A binder for this site had to satisfy a chemically mixed surface, where proline and aromatic rings sat beside charged and small polar side chains, on helices bordered by loops. The target was a GST N-terminal domain-containing protein from Atopobiaceae, possibly just one domain of it, and the binder was a nanobody. All structures were computed, and every statement about binding came from a prediction of the interface, not a measurement.

Target sequence: MATANLELFFKPSCPYCHKVLSFMDANNIKLPLHDIEADEASRERLINEGGKRQVPCLFIDGTALYESNDIIEYLKKTFGASSTGEGEKDSSTSTGGSCTIGGGCSF

Starting nanobody: EVQLVESGGGLVQAGGSLRLSCVASGISISTSLMAWYRQPPGNERDWVATITSKLIFYADSVKGRFTVSRDNAKNTLYLQMNSLEPEDTATYYCWDVYNEIWGQGTLVTVSS

Predicted structure:
Amino acid sequence: MATANLELFFKPSCPYCHKVLSFMDANNIKLPLHDIEADEASRERLINEGGKRQVPCLFIDGTALYESNDIIEYLKKTFGASSTGEGEKDSSTSTGGSCTIGGGCSF
Amino acid sequence: EVQLVESGGGLVQAGGSLRLSCVASGISISTSLMAWYRQPPGNERDWVATITSKLIFYADSVKGRFTVSRDNAKNTLYLQMNSLEPEDTATYYCWDVYNEIWGQGTLVTVSS
């Protein structure tokens, strides 16, 4: 059984966050969501506990997992979700992408 | 090979409307995660909107004025821009999130 405490940190302007959110929606995965632009406490928690200043970030029992493709792989394993979900044709040579908290996205 | 080609840019007066197109080849637009970005003169590229199969996300600065859509039969992504402002002047790009491919861009100039 998947009993880990999962929380997703994101910002609305991040296409890699949108990739993770779209995967979750396509597979009916519901997690607590933390918008780091709307909620200062969430931004501070990401900075202080995550170890990097970037999103998307999945906290797994308080331990940060970064990079959109790595997050999706974890969710796939944890929830038994299909690798052929929303937008499944990903780049297999990339761990995914991310966006910095105060800046642009890493492409 | 994946290619994205934007078109429809031009000169338009403030308050006007313009519709941009992004024609894709080498991928199916219906299953892609696509985004619109814009690069104002002398500035970095700014996110405008993202479209997935079920969801559409917009930047606050364009919400209510811009609409993203797609025509799967033509494999084309659209950006309908209404109530244009001088601040919307930029080169507009479509971007394939999965393949990390940019189009060449199309220039939009909004005169006051």
């Amino acid at each position: 059984m998947a009993t880990a405490n999962l929380e997703l940190f994101f910002k609305p302007s991040c296409p890699y966050c949108h990739k993770v959110l779209s995967f979750m929606d396509a597979n009916n995965i519901k997690l607590p969501l933390h918008d780091i632009e709307a909620d200062e406490a969430s931004r501070e928690r990401l900075i202080n506990e995550g170890g990097k200043r970037q999103v998307p970030c999945l906290f797994i029992d308080g331990t940060a997992l970064y990079e959109s493709n790595d997050i999706i792989e974890y969710l796939k394993k944890t929830f038994g979700a299909s690798s052929t979900g929303e937008g499944e044709k990903d780049s297999s040579t990339s761990t995914g992408g991310s966006c910095t908290i105060g800046g642009g996205c890493s492409f | 090979e994946v290619q994205l080609v934007e078109s429809g840019g031009g000169l338009v007066q403030a308050g006007g409307s313009l519709r941009l197109s992004c024609v894709a080849s080498g991928i199916s637009i219906s299953t892609s995660l696509m985004a619109w970005y814009r690069q104002p003169p002398g500035n970095e590229r700014d996110w405008v909107a993202t479209i997935t199969s079920k969801l559409i996300f917009y930047a606050d600065s364009v919400k209510g004025r811009f609409t993203v859509s797609r025509d799967n039969a033509k494999n084309t992504l659209y950006l309908q821009m209404n109530s244009l402002e001088p601040e919307d002047t930029a080169t507009y790009y479509c971007w394939d999130v999965y393949n990390e491919i940019w189009g060449q861009g199309t220039l939009v100039t909004v005169s006051s």

Numbering ran sequentially along each chain, not by an antibody scheme. Each mutant of the nanobody was made from, and compared with, the best design so far, called the current lead.

Thr31→Lys/Phe57→Tyr left predicted affinity about the same. In CDR1, Thr31 had only grazed the target's Gly87, and lysine found no steady partner. In CDR2, Tyr57 lay against the target's His18 as phenylalanine had, suggesting room for a hydroxyl on the ring. The starting design remained the current lead.

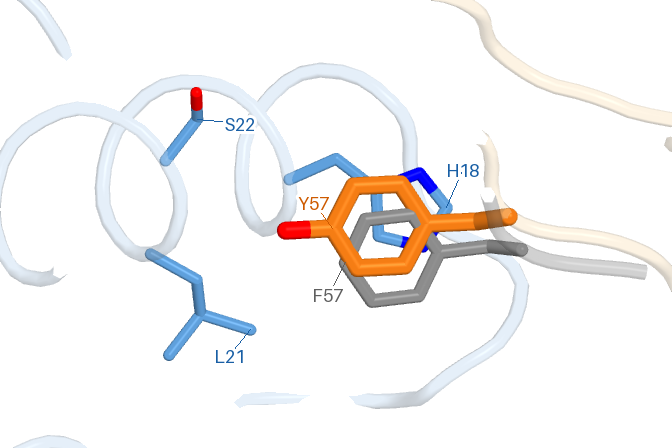
Phe57→Tyr beside target His18, Leu21 and Ser22, with the old side chain gray, the new one orange and target residues blue. These views use one predicted model apiece and draw its polar contacts as dashes; the text goes by what most predictions agree on, which may be fewer bonds.

With Leu33→Phe/Tyr98→Asp, computed binding went up. Tyr98 in CDR3 had rested on the target's Lys19, Gly87, Lys89 and Asp90, hydrogen-bonding to the Gly87 backbone. Aspartate traded all this for a salt bridge with Lys19. Phe33 in CDR1 kept leucine's contact with that lysine and also reached the target's Glu86. Charge pairing was a plausible cause, though neither mutation was tried alone. This mutant became the current lead.

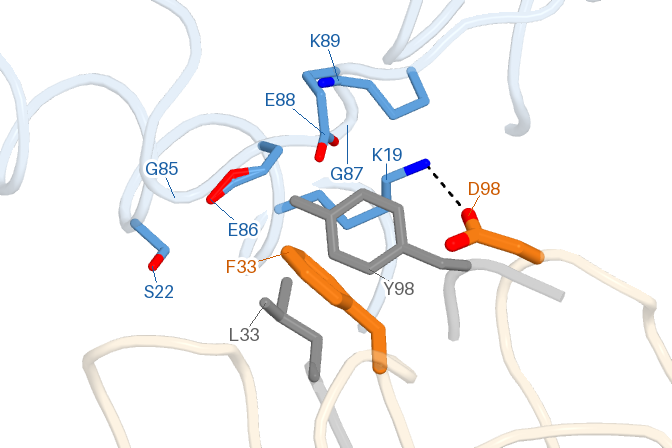
Tyr98→Asp and Leu33→Phe with target Lys19, Ser22 and Gly85 through Lys89.

Phe33→Glu/Phe57→Leu was a far poorer predicted binder, and no reliable complex emerged. Phe33 had lain against the target's Lys19 and Glu86, and Phe57 by now covered its His18 and Leu21. Glutamate might have been repelled by Glu86, or leucine might have filled the ring's place badly.

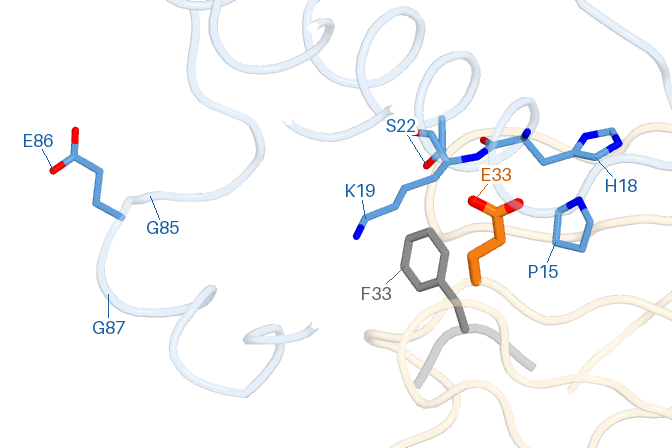
Phe33→Glu among target His18, Lys19, Ser22 and Glu86.

Predicted affinity was much lower for Thr52→Leu/Phe57→His, which could not be placed with confidence. Thr52 in CDR2 had touched the target's His18 and hydrogen-bonded to its Ser22, a bond leucine's side chain could not make. Histidine kept a ring at 57, but a smaller, more polar one that perhaps suited the target's Leu21 less.

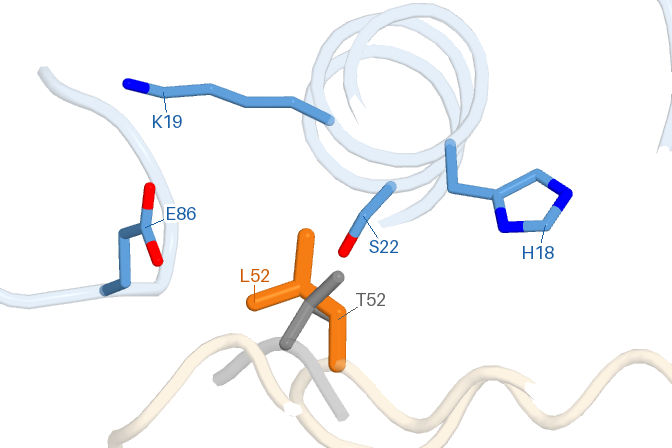
Thr52→Leu near target His18, Lys19, Ser22 and Glu86.

Phe33→Lys/Thr50→Asn was expected to hurt badly. The docking became uncertain, so any explanation rested on the old contacts. Lysine would have brought positive charge next to the target's Lys19, while asparagine may have lacked the geometry that let Thr50 in CDR2 both nestle against and hydrogen-bond to the target's His18.

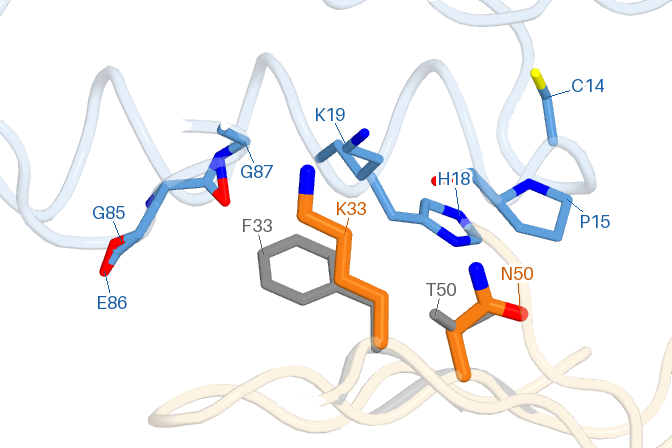
Phe33→Lys and Thr50→Asn laid onto the earlier pose, near target Pro15, His18, Lys19 and Glu86.

Phe33→Asn/Leu55→Met gave a better predicted binder. Asn33 stayed against the target's Lys19 but no longer reached Glu86, so a large ring was evidently unnecessary there. Met55 in CDR2 met the same target residues as leucine, Ser22 and Asp25. Its flexible chain may have fitted the helix more easily, but the contacts did not explain the gain. Both mutations entered the current lead.

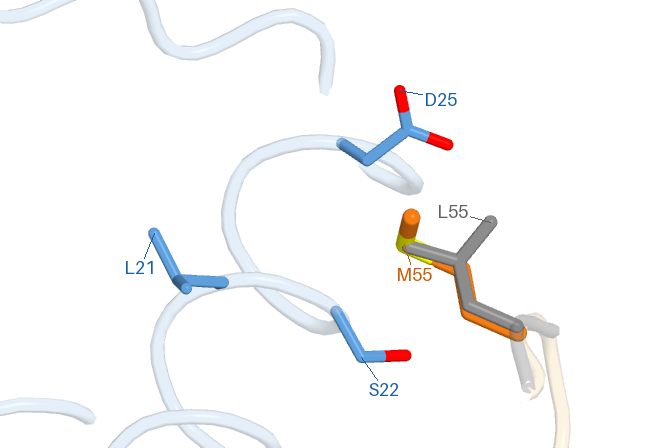
Leu55→Met beside target Leu21, Ser22 and Asp25.

Computed binding went down sharply with Thr50→Ile/Asp98→Ser, leaving no trustworthy pose. Thr50 had touched the target's Pro15 and His18, and isoleucine lacked the hydroxyl for its hydrogen bond to His18. Serine relieved Asp98's close approach to the like-charged Asp90 of the target, but also removed the charge that paired with Lys19.

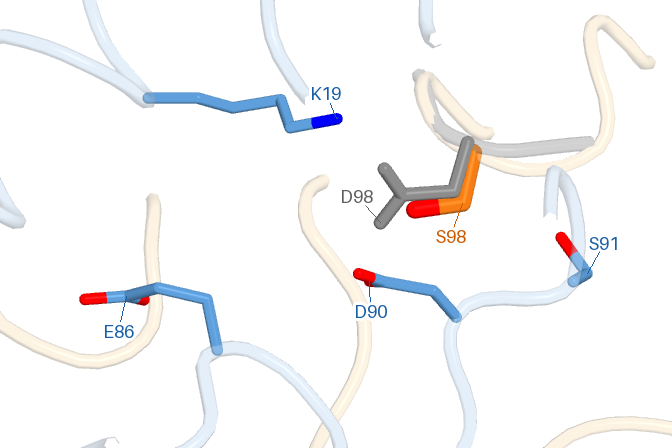
Asp98→Ser laid onto the earlier pose, with target Lys19, Glu86, Asp90 and Ser91.

Thr31→Val/Asp98→Tyr also lowered predicted affinity greatly. The restored tyrosine leaned on the target's Lys19 without a salt bridge, and the binder's Asn33 and Phe57 lost touch with Lys19 and Leu21, respectively. Valine had no steady partner, but Thr31 had only brushed the target's Glu86, making position 98 the likelier cause.

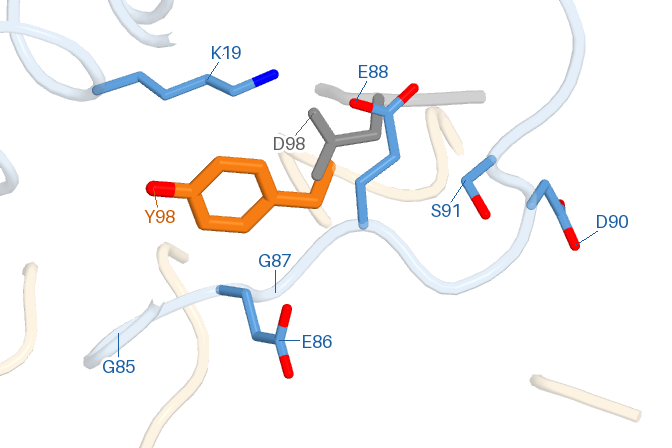
Asp98→Tyr with target Lys19, Glu86, Gly87 and Asp90.

Phe57→Leu alone made a much poorer predicted binder. Leucine still met the target's His18 but not Leu21. The nanobody shifted, its Thr50 leaving the target's Pro15 and its Met55 leaving Asp25. Hydrophobicity was apparently not enough here, and the broad ring probably helped seat the rest of CDR2.

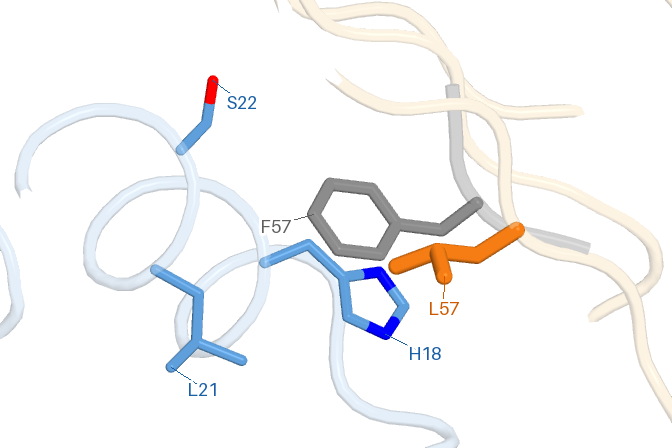
Phe57→Leu beside target His18, Leu21 and Ser22.

Thr50→His/Ser53→Asn was expected to hurt severely, and its placement was unreliable. A histidine ring may have crowded the space Thr50 occupied against the target's Pro15 and His18. The other CDR2 mutation replaced a serine that had hydrogen-bonded to the target's Glu86, so the blame could not be divided.

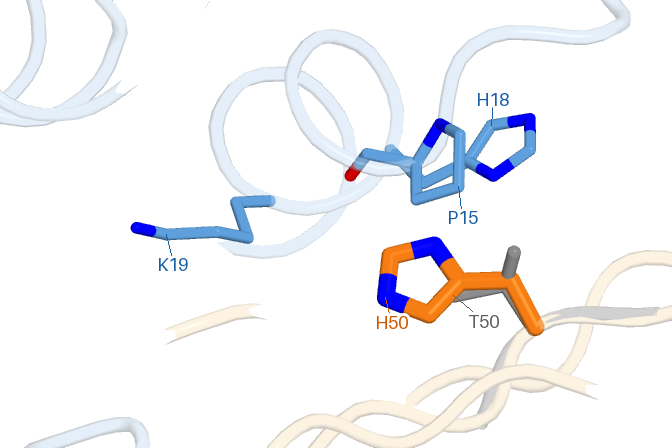
Thr50→His laid onto the earlier pose, with target Pro15, His18 and Lys19.

For Asn33→Leu/Thr52→Gly, predicted affinity was far lower. Leu33 kept the contact with the target's Lys19 and added His18, but glycine lost the hydrogen bond to Ser22 and scarcely reached it. The pose moved, drawing the binder's Trp47 and Thr50 off Pro15 and its Met55 off Ser22. The missing threonine seemed the likelier cause, though it was not isolated.

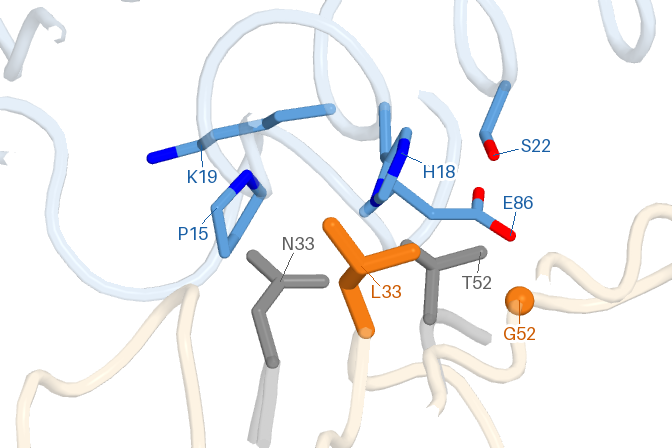
Asn33→Leu and Thr52→Gly near target Pro15, His18, Lys19 and Ser22.

Thr52→Leu/Glu100→Ala sent computed binding steeply down. Two hydrogen bonds to the target disappeared, from Thr52 to Ser22 and from Glu100 in CDR3 to Tyr16. In the shifted complex, Leu52 lay on the target's His18 and Lys19, and Ala100 on its Phe107. The binder's Val97 gained a backbone hydrogen bond to Tyr16, but Asn33 left Lys19 and Phe57 left Leu21.

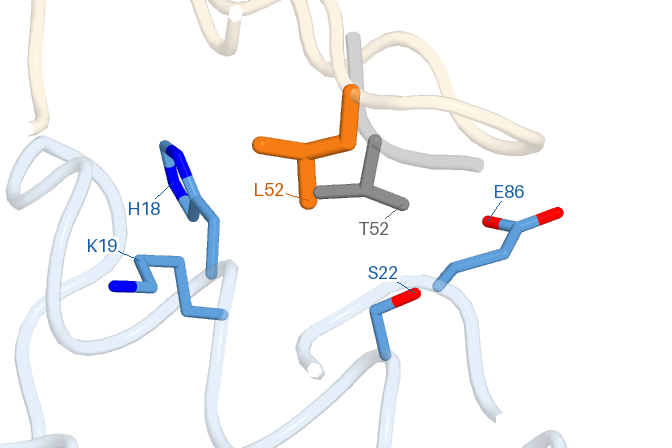
Thr52→Leu with target His18, Lys19, Ser22 and Glu86.

Ser53→Asp/Phe57→Val was a far poorer predicted binder. Aspartate lost serine's hydrogen bond to the target's Glu86, perhaps through charge repulsion, and only skimmed Ser22, Thr84 and Gly85. Val57, like leucine, reached the target's His18 but not Leu21. The binder's Met55 moved from Asp25 to Leu21 and its Thr52 met His18, while Asn33 lost Lys19.

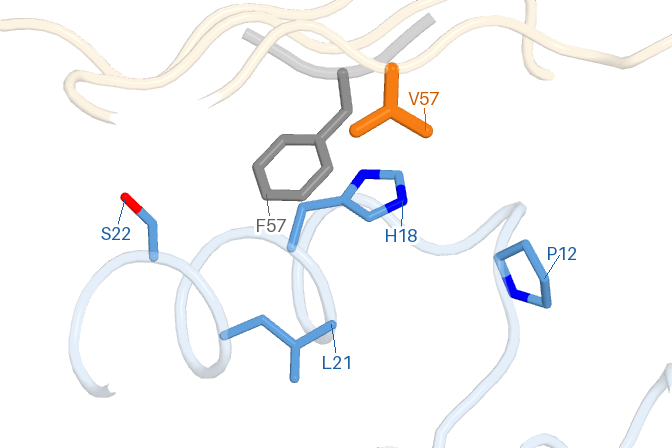
Phe57→Val near target Pro12, His18, Leu21 and Ser22.

Val97→Ile/Asp98→Trp was expected to do considerable harm, and no convincing complex was found. Val97 in CDR3 had fitted against the target's Pro15, Tyr16 and Lys19, where an extra carbon may have been too much. Tryptophan added further bulk and removed the charge needed for the Lys19 salt bridge.

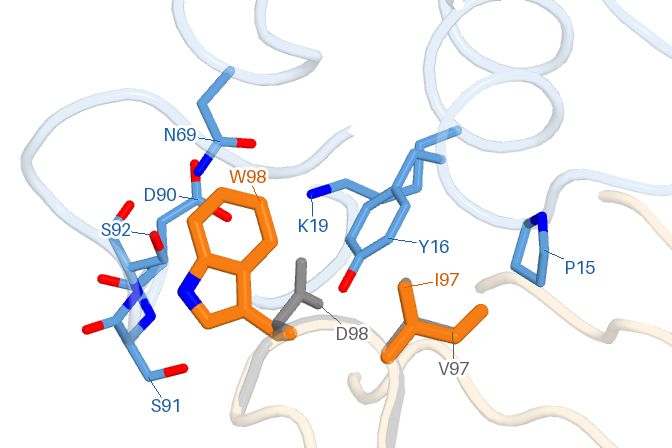
Asp98→Trp and Val97→Ile laid onto the earlier pose, near target Pro15, Tyr16, Lys19 and Asp90.

Ser32→Ala raised predicted affinity. Neither side chain at this CDR1 position touched the target steadily, so direct contacts offered no explanation. The pose did shift, possibly through a change in the loop's preferred shape. This mutant became the current lead.

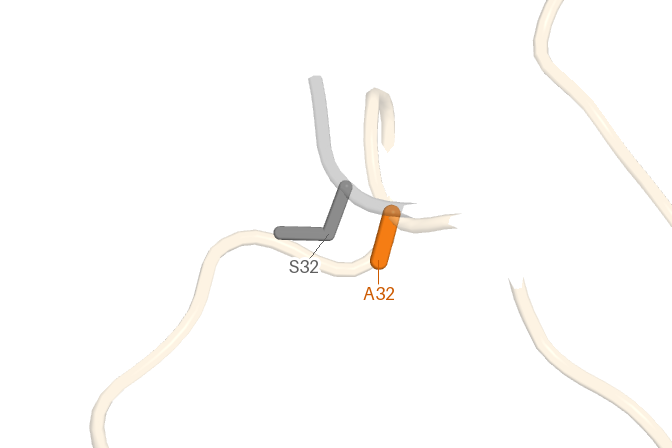
Ser32→Ala, with no target residue close enough to be drawn.

With Asp98→Gln, computed binding went far down. The salt bridge gave way to glancing contacts with the target's Lys19, Asn69, Asp90 and Ser94, and new packing of the binder's Trp95 and Trp102 on the target's Phe107 did not compensate. Because glutamine was polar but neutral, this single mutation was the clearest evidence that the negative charge mattered.

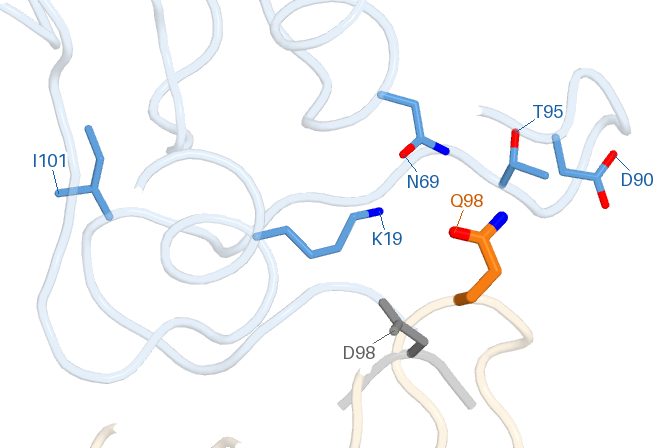
Asp98→Gln among target Lys19, Asn69, Asp90, Thr95 and Ile101.

Predicted affinity was much lower with Thr31→Ser/Phe57→Leu. Position 31 had no steady partner before or after, while Leu57 again held the target's His18 and lost Leu21. As the nanobody moved, its Ala35 and Trp47 came off the target's Pro15, and its Tyr37 and Trp102 met Phe107. The result echoed that of Phe57→Leu alone.

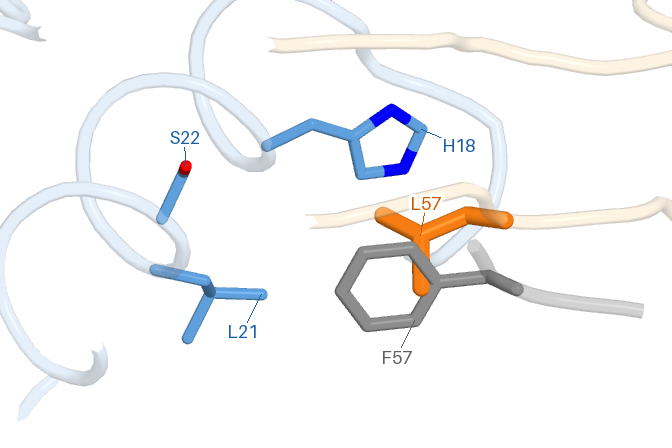
Phe57→Leu with target His18, Leu21 and Ser22.

Thr31→Ile/Val97→Leu proved a much poorer predicted binder. Ile31 just reached the target's Gly87, where threonine had made no steady contact. Leu97 kept valine's target partners, Pro15, Tyr16 and Lys19, yet the pose shifted, and the binder's Asn33 and Ala35 lost Lys19 and Pro15, respectively. The larger leucine may have wedged the surfaces apart, though Ile31 could have contributed.

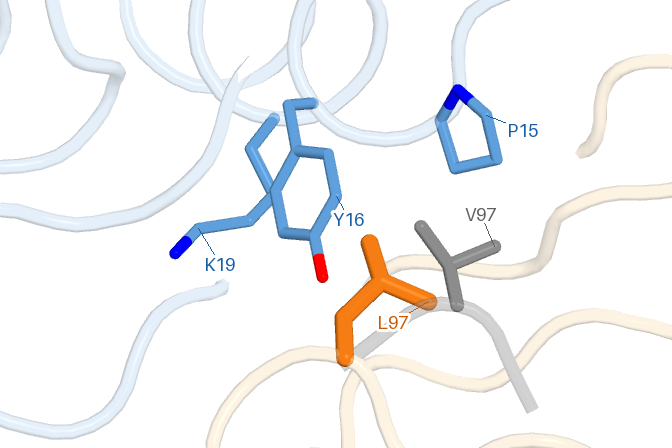
Val97→Leu against target Pro15, Tyr16 and Lys19.

The best design overall carried Ser32→Ala/Leu33→Asn/Leu55→Met/Tyr98→Asp. Its predicted affinity was far higher than that of the starting nanobody, and its interface was modelled with confidence.

Final nanobody: EVQLVESGGGLVQAGGSLRLSCVASGISISTANMAWYRQPPGNERDWVATITSKMIFYADSVKGRFTVSRDNAKNTLYLQMNSLEPEDTATYYCWDVDNEIWGQGTLVTVSS

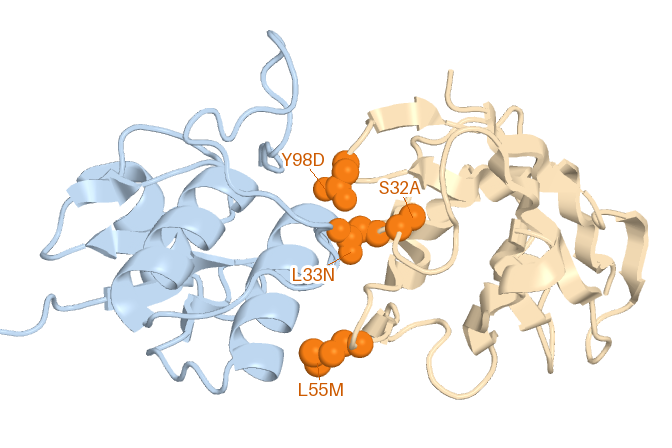
The whole final complex, with the target pale blue, the binder pale orange and side chains that differ from the start as orange spheres.

The predictions favored a binder that wrapped the target's Pro15 and Tyr16 in nonpolar side chains and anchored along the helix beyond them. Binder Ala35, Tyr37, Trp47, Trp95 and Val97 surrounded Pro15, Trp47 also covered Pro12 and Ser13, and Glu100 hydrogen-bonded to Tyr16. The best-supported preferences were a negative charge at binder position 98 for the target's Lys19, and an aromatic ring at 57 spanning its His18 and Leu21.

On evidence from paired mutations, the predictions also favored threonines at 50 and 52, hydrogen-bonding to the target's His18 and Ser22, a compact valine at 97, neutral asparagine at 33 and methionine at 55. Alanine at 32 helped without steady contact. The changes to avoid were a neutral residue at 98 and an aliphatic one at 57 and, less certainly, charge at 33, extra bulk at 97 and replacement of either threonine.